Editing a minibinder against an AraC effector-binding domain

The target was an AraC effector-binding domain-containing protein from Spirochaetia, possibly shown as just one domain: MEGLSDLELVERPGFSLVYIEARGPFETECPRAWKEFWESAGSLDRSHIQAVLALSRMDESRDGDDRFHYQAGVQMQSFPDPLPEPLKQRQAAGGRFARFVLQGPYENLAGAYPRAFQLVAERGLEIRDEFCLEIYLNDPTETPVSDLLTEILIPVN

The starting design was a helical minibinder of 63 residues: MDIVLYYFVRYFKQLIKKGDKEGLKELLEMLEKYPPKNSEDWEKFEPLVEEVIENFDDFKFYR

Here is the predicted structure of the unmutated complex.
Amino acid sequence: MEGLSDLELVERPGFSLVYIEARGPFETECPRAWKEFWESAGSLDRSHIQAVLALSRMDESRDGDDRFHYQAGVQMQSFPDPLPEPLKQRQAAGGRFARFVLQGPYENLAGAYPRAFQLVAERGLEIRDEFCLEIYLNDPTETPVSDLLTEILIPVN
Amino acid sequence: MDIVLYYFVRYFKQLIKKGDKEGLKELLEMLEKYPPKNSEDWEKFEPLVEEVIENFDDFKFYR
């Protein structure tokens, strides 16, 4: 996959997450979640935002499209007080991840994940039942699309 | 359906939308080289990719 880094095993600490919850089809629910997040985030202290990210997993306790579970938001230095509605907050789990960095347009993310999972499987690594992380490392409003950097973290045992 | 299959299906949908036959061939190669085991959904997905590739130039994809 062009623009995708090699697999790097990393250990990451847990972090404070402020987010909008979404379930259902990616094509509708993920854009809605981001729109709602930014509409609600106006009072957040921007100097405390440490990362902008999406989290994803499959929730087998649900049925159909509701099994896709998505959280859109930010890692915060500390939880805001008060938390603006309808934002949620939680301590996100850390652990061991298979790390990749994609350089290039976000449309290339769809192809990056199958390749990343293939590399995880080639290493004999087992994926944990936890959120995959997609971390946007630079600002798309200030960065040419060919220079965009996106970190993909796949939780592994 | 696990997260791995979810993302493979998402990529498959993107490739069809773009008309990217070479990307579909690459996806099939991934599935053949590293097939998931003990999963009915994965066993159905690989033949679907093959069918799309085989009929790519036919009117079956035309709407």
């Amino acid at each position: 996959m062009e623009g995708l880094s090699d697999l790097e095993l990393v250990e990451r600490p847990g972090f404070s997450l402020v987010y909008i919850e979404a379930r259902g089809p990616f094509e509708t629910e993920c854009p809605r979640a981001w729109k709602e997040f930014w509409e609600s985030a106006g009072s957040l202290d921007r100097s405390h935002i440490q990362a902008v990210l999406a989290l994803s997993r499959m929730d087998e306790s649900r049925d159909g499209d509701d099994r896709f579970h998505y959280q859109a938001g930010v890692q915060m230095q500390s939880f805001p007080d008060p938390l603006p509605e309808p934002l949620k907050q939680r301590q996100a789990a850390g652990g061991r991840f298979a790390r990749f960095v994609l350089q290039g347009p976000y449309e290339n993310l769809a192809g990056a994940y199958p390749r990343a999972f293939q590399l995880v499987a080639e290493r004999g690594l087992e994926i944990r039942d936890e959120f995959c992380l997609e971390i946007y490392l630079n600002d798309p409003t200030e960065t040419p699309v060919s220079d965009l950097l996106t970190e993909i973290l796949i939780p592994v045992n | 359906m696990d997260i791995v299959l979810y993302y493979f299906v998402r990529y498959f949908k993107q490739l069809i939308k773009k008309g990217d036959k070479e990307g579909l061939k690459e996806l099939l190669e991934m599935l053949e080289k590293y097939p998931p085991k003990n999963s009915e959904d994965w066993e159905k997905f690989e033949p679907l990719v093959e069918e799309v590739i085989e009929n790519f130039d036919d009117f079956k994809f035309y709407r």

The site combined a helical face of the target, running from Glu107 through Pro114 and Phe117 to Ala121, with nearby Phe26 and the strand residues Ser56, Met58 and Phe68. The binder's first helix lay across it, with its second helix alongside. All structures and changes in binding described here were predicted, not measured. Each trial was built on the best design so far, the reference, and compared with it.

Trial 1. We began with p.Val4Gln and p.Tyr11Ala. In the binder's first helix, Val4 had touched target Phe117, while Tyr11 covered target Ala110, Gly111 and Pro114. The modelled interface deteriorated. Gln4 still met Phe117, but Ala11 reached only Pro114. A methyl group probably could not cover that shallow patch, and new contacts from binder Met1 and Ile3 did not compensate.

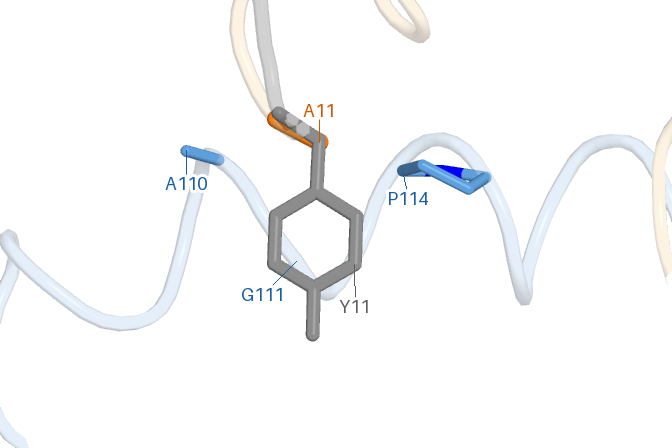
Edit p.Tyr11Ala beside Ala110, Gly111 and Pro114, with the old side chain gray, the new one orange and target residues blue. The close-ups each come from a single predicted structure, whose polar contacts are dashed; a bond that most other predictions lack is treated as absent in the text.

Trial 2. Next came p.Arg10Leu and p.Tyr11Phe. Arg10 had rested against target Phe26, next to Tyr11 on its patch. This pair made the modelled interface deteriorate. Both replacements kept those partners, so the contacts did not explain why. The arginine's charge or the tyrosine's hydroxyl may have mattered.

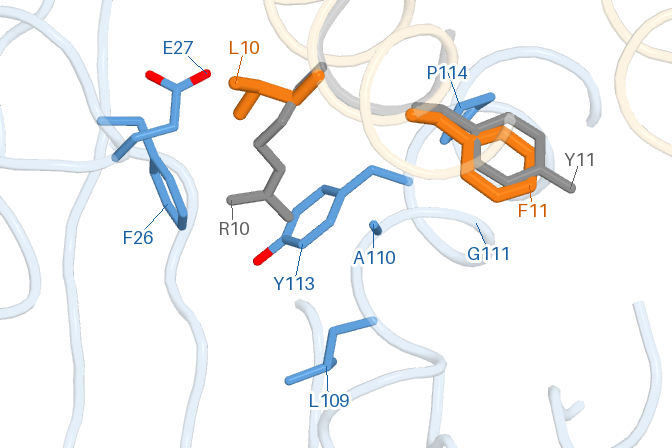
Edits p.Arg10Leu and p.Tyr11Phe with target Phe26, Ala110, Gly111 and Pro114.

Trial 3. At the end of the second helix, p.Lys33Ser accompanied p.Tyr34Leu. Lys33 had no lasting partner, and Tyr34 leaned on target Gln118. The modelled interface improved, and this design became the reference. Ser33 hydrogen-bonded to Gln118, Leu34 grazed Gln118 and Ala121, and binder Asp41 gained a salt bridge to target Arg67. A short polar side chain plausibly suited the glutamine better than a flexible lysine, though neither edit was tried alone.

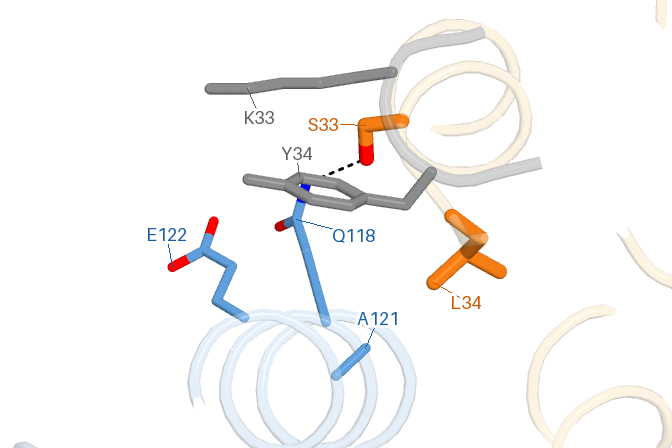
Edits p.Lys33Ser and p.Tyr34Leu near target Gln118, Ala121 and Glu122.

Trial 4. The edits were p.Tyr11Leu, over target Ala110, Gly111 and Pro114, and p.Asp41Ala, at the third-helix residue paired with Arg67. Here the modelled interface deteriorated. Leu11 retained the tyrosine's partners, while Ala41 had no steady contact. Either the lost salt bridge or a branched side chain's poorer fit to the patch could have been responsible.

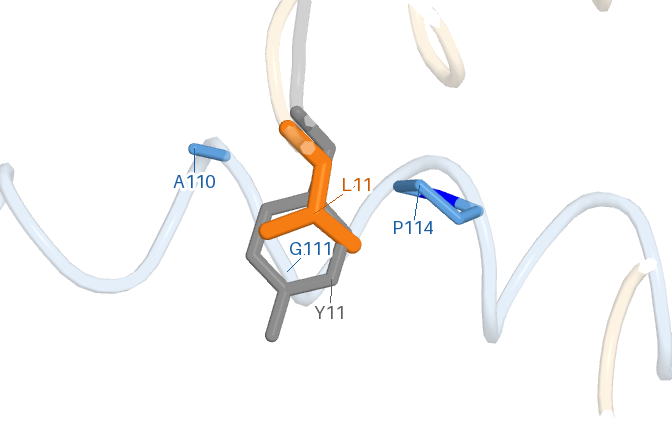
Edit p.Tyr11Leu against target Ala110, Gly111 and Pro114.

Trial 5. We saw p.Tyr11Phe again, now with p.Asp2Glu. Tyr11 occupied its usual patch, and Asp2, near the binder's amino terminus, had only brushed target Met58. The modelled interface deteriorated sharply. Phe11 kept the same neighbours, and Glu2 lightly touched Met58 and Glu60. Repulsion from target Glu60 was possible, as was a cost from losing the hydroxyl, but the contacts hardly accounted for so large a change.

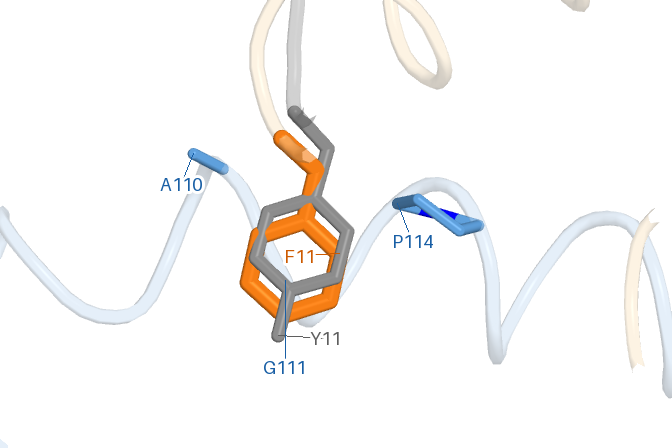
Edit p.Tyr11Phe over target Ala110, Gly111 and Pro114.

Trial 6. This trial joined p.Met1Glu to p.Tyr6Leu. Met1 had skimmed target Met58 and Arg67, and Tyr6 had nestled against Met58 and Phe68. A deterioration of the modelled interface followed. Glu1 found no regular partner, Leu6 touched Phe26, Met58 and Phe68, and the Asp41 bridge disappeared. An aromatic ring may have filled this hydrophobic corner better.

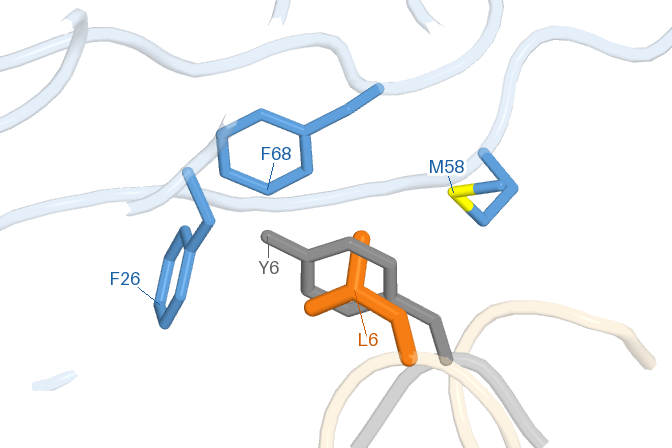
Edit p.Tyr6Leu among target Phe26, Met58 and Phe68.

Trial 7. Now p.Tyr11Ala was combined with p.Asn38Gly. Tyr11 had spanned target Ala110 to Pro114, whereas Asn38 sat in a binder loop without steady contact. The modelled interface deteriorated severely. Ala11 again reached only Pro114, and binder Ser33, Pro35 and Asp41 lost their holds on Gln118, Ala121 and Arg67. Glycine may have loosened the loop, compounding the loss of the ring.

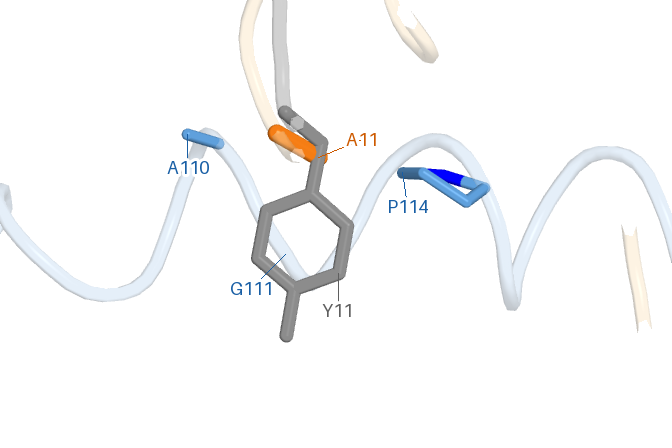
Edit p.Tyr11Ala facing target Ala110, Gly111 and Pro114.

Trial 8. Two positive charges in the first helix were replaced by p.Arg10Glu and p.Lys13Leu. Arg10 had lain on target Phe26, and Lys13 had just reached target Glu27. With these edits, the modelled interface deteriorated. Glu10 still touched Phe26 but brought a negative charge close to Glu27, while Leu13 made no lasting contact. Repulsion was a likely contributor.

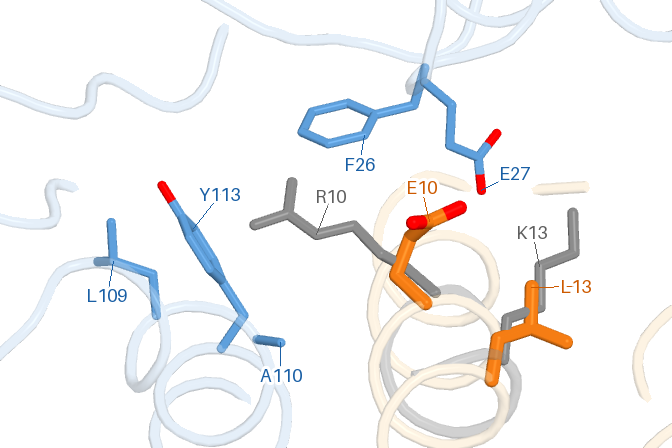
Edits p.Arg10Glu and p.Lys13Leu near target Phe26 and Glu27.

Trial 9. The next pair was p.Asp2Asn and p.Ser33Phe. Asp2 had grazed target Met58, and Ser33 had hydrogen-bonded to target Gln118. The deterioration in the modelled interface was large. Asn2 gained closer contact with Met58 and a hydrogen bond to Glu60, but Phe33 only brushed Gln118. Losing the serine's bond may have outweighed those gains, although Asp2 could also have been stabilizing the start of its helix.

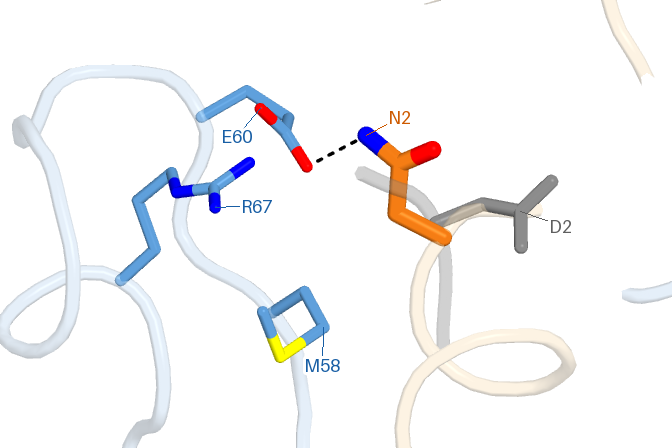
Edit p.Asp2Asn beside target Met58, Glu60 and Arg67.

Trial 10. Adjacent residues changed with p.Tyr6Asp and p.Tyr7Trp. Tyr6 had contacted target Met58 and Phe68, while Tyr7 lay against Tyr113 and Phe117 and hydrogen-bonded to Ser56. The modelled interface deteriorated markedly. Asp6 formed a salt bridge with Arg67 but left Phe68, and Trp7 kept its neighbours without the hydrogen bond. The new ion pair apparently could not repay the lost packing and hydroxyl.

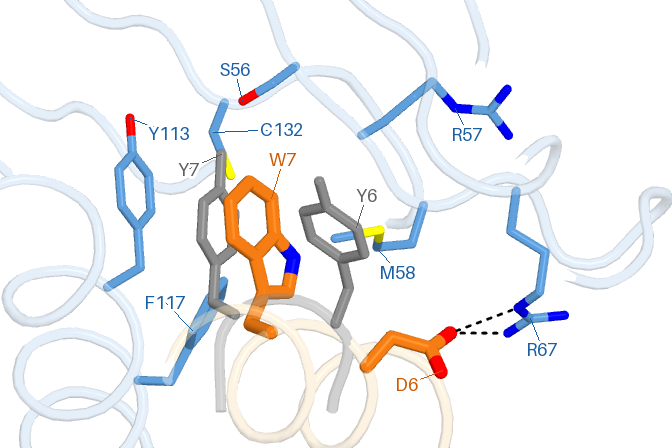
Edits p.Tyr6Asp and p.Tyr7Trp with target Ser56, Met58, Arg67, Tyr113 and Phe117.

Trial 11. Then came p.Val4Glu and p.Met30Ile. Val4 had touched target Phe117, and Met30, in the second helix, had touched target Pro114. The modelled interface improved, giving a new reference. Glu4 stayed on Phe117, and Ile30 met both Pro114 and Gln118. Binder Ile3, Phe8 and Leu27 added contacts with Phe68, Phe117 and Pro114, respectively. The helices may have seated more snugly through either edit. The Asp41 bridge vanished, suggesting it was dispensable.

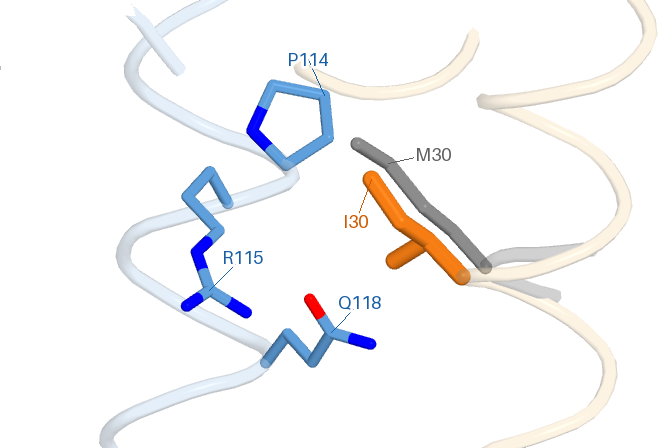
Edit p.Met30Ile against target Pro114, Arg115 and Gln118.

Trial 12. Two tyrosines were exchanged in p.Tyr7Met and p.Tyr62Leu. Tyr7 had engaged target Ser56, Tyr113 and Phe117, while Tyr62, in the third helix, had no steady partner. The modelled interface deteriorated greatly. Met7 kept the aromatic neighbours but lost the Ser56 bond, and binder Gln14 released the backbone of Glu107. As with tryptophan, hydrophobic bulk seemed insufficient at position 7, though Leu62 might also have affected the fold.

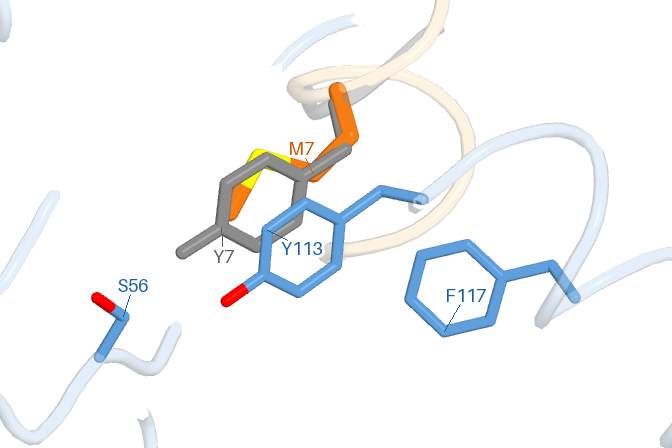
Edit p.Tyr7Met among target Ser56, Tyr113 and Phe117.

Trial 13. The edits p.Glu4Trp and p.Ile30Gln replaced residues resting on target Phe117 and on Pro114 and Gln118, respectively. The result was a steep deterioration of the modelled interface. Trp4 touched Phe117, but Gln30 left Pro114, and binder Phe8 lost both Pro114 and Phe117. The bulky indole may have displaced Phe8, and a polar amide probably suited the proline ring poorly.

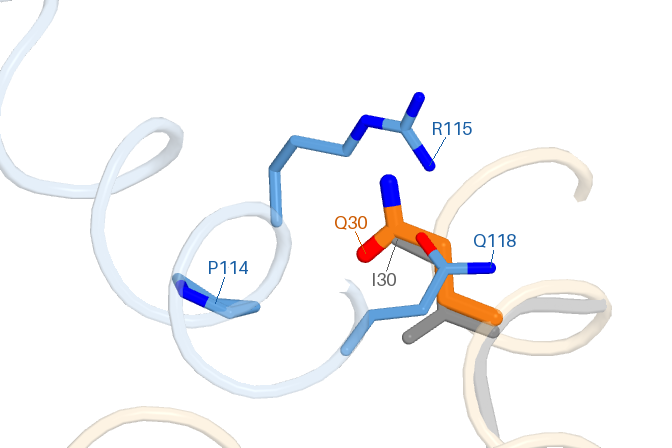
Edit p.Ile30Gln near target Pro114, Arg115 and Gln118.

Trial 14. In the third helix, p.Glu43Asp and p.Glu46Met altered residues with no consistent target contact. The modelled interface was essentially unchanged, and the reference stayed. Neither new side chain engaged the target, which probably explained the tolerance.

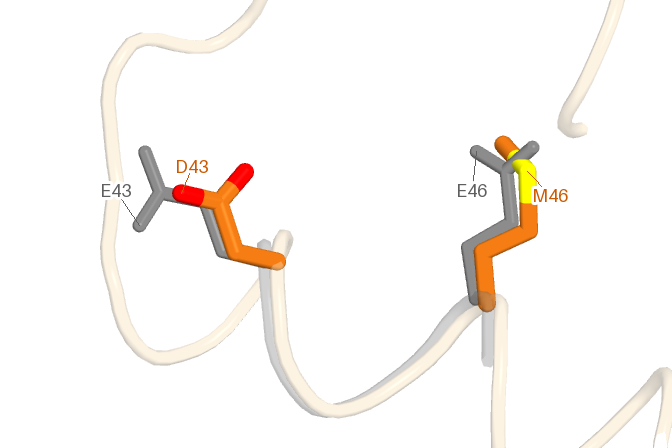
Edits p.Glu43Asp and p.Glu46Met, with no target residue near enough to draw.

Trial 15. Here p.Phe8Met came with p.Tyr11Leu. Phe8 had bridged target Pro114 and Phe117, beside Tyr11 on Ala110, Gly111 and Pro114. Overall, the modelled interface deteriorated. Leu11 kept its partners, but Met8 lost Phe117, and binder Leu27 and Pro35 slipped off Pro114 and Ala121. Flat rings probably supported the packing around the proline better.

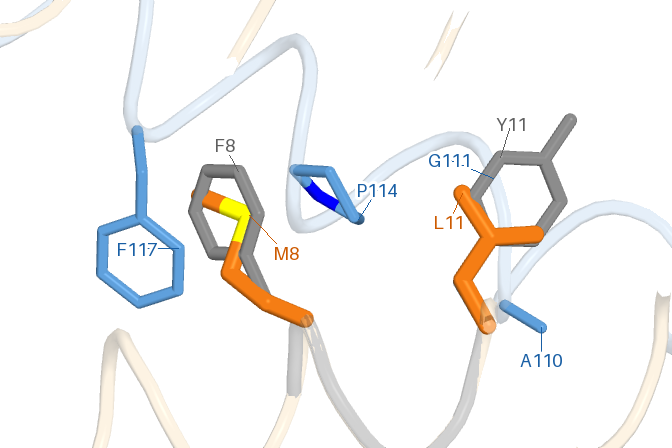
Edits p.Phe8Met and p.Tyr11Leu with target Ala110, Gly111, Pro114 and Phe117.

Trial 16. The pair p.Glu4Ala and p.Ile30Met changed the residue on target Phe117 and the one on Pro114 and Gln118. The modelled interface deteriorated strongly. Ala4 still touched Phe117 and Met30 even added Arg115, yet binder Phe8 lost Phe117 and Gln14 lost its bond to Glu107. Flexible methionine or small alanine may have let the first helix shift.

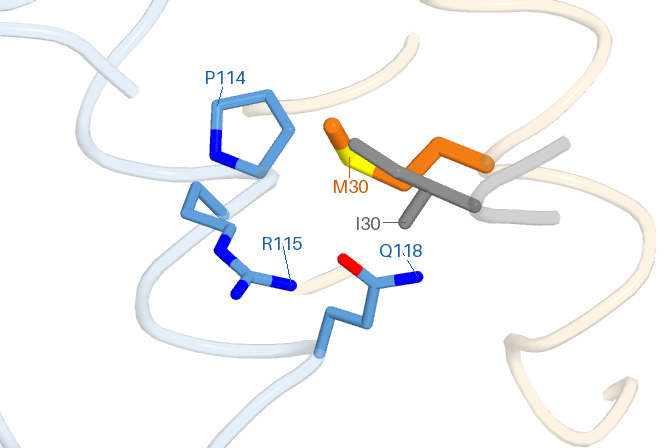
Edit p.Ile30Met beside target Pro114, Arg115 and Gln118.

The best design was that of trial 11, carrying p.Val4Glu, p.Met30Ile, p.Lys33Ser and p.Tyr34Leu. Its modelled interface was confidently predicted and greatly improved over the start.

Its sequence was: MDIELYYFVRYFKQLIKKGDKEGLKELLEILESLPPKNSEDWEKFEPLVEEVIENFDDFKFYR

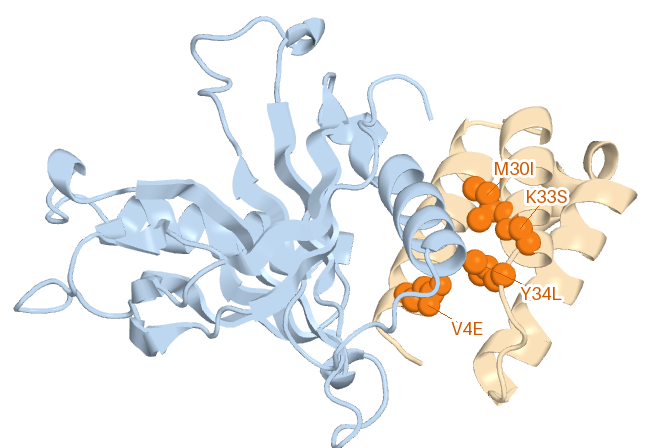
The final complex, with the target pale blue, the binder pale orange and side chains differing from the start as orange spheres.

What did this target want? Because edits came in pairs, each preference remained an inference. The predictions favored an aromatic face on the binder's first helix: Tyr6 against target Phe26, Met58 and Phe68, Tyr7 against Tyr113 and Phe117 with a hydrogen bond to Ser56, Phe8 across Pro114 and Phe117, and Tyr11 over Ala110, Gly111 and Pro114. Around that face, binder Ile3 covered the target's strands, Glu4 met Phe117, Arg10 lay on Phe26, and Gln14 bonded to the Glu107 backbone.

From the second helix, the predictions favored branched hydrophobic residues on target Pro114, namely Leu27 and Ile30, and a small hydrogen-bonding Ser33 at Gln118, followed by Leu34 and Pro35 along Gln118 and Ala121. They disfavored designs that replaced the first helix's aromatics, even conservatively, put an acid near target Glu27, made position 30 polar, or placed large rings at positions 4 or 33. Salt bridges to target Arg67 appeared optional, and binder positions 43 and 46 tolerated change.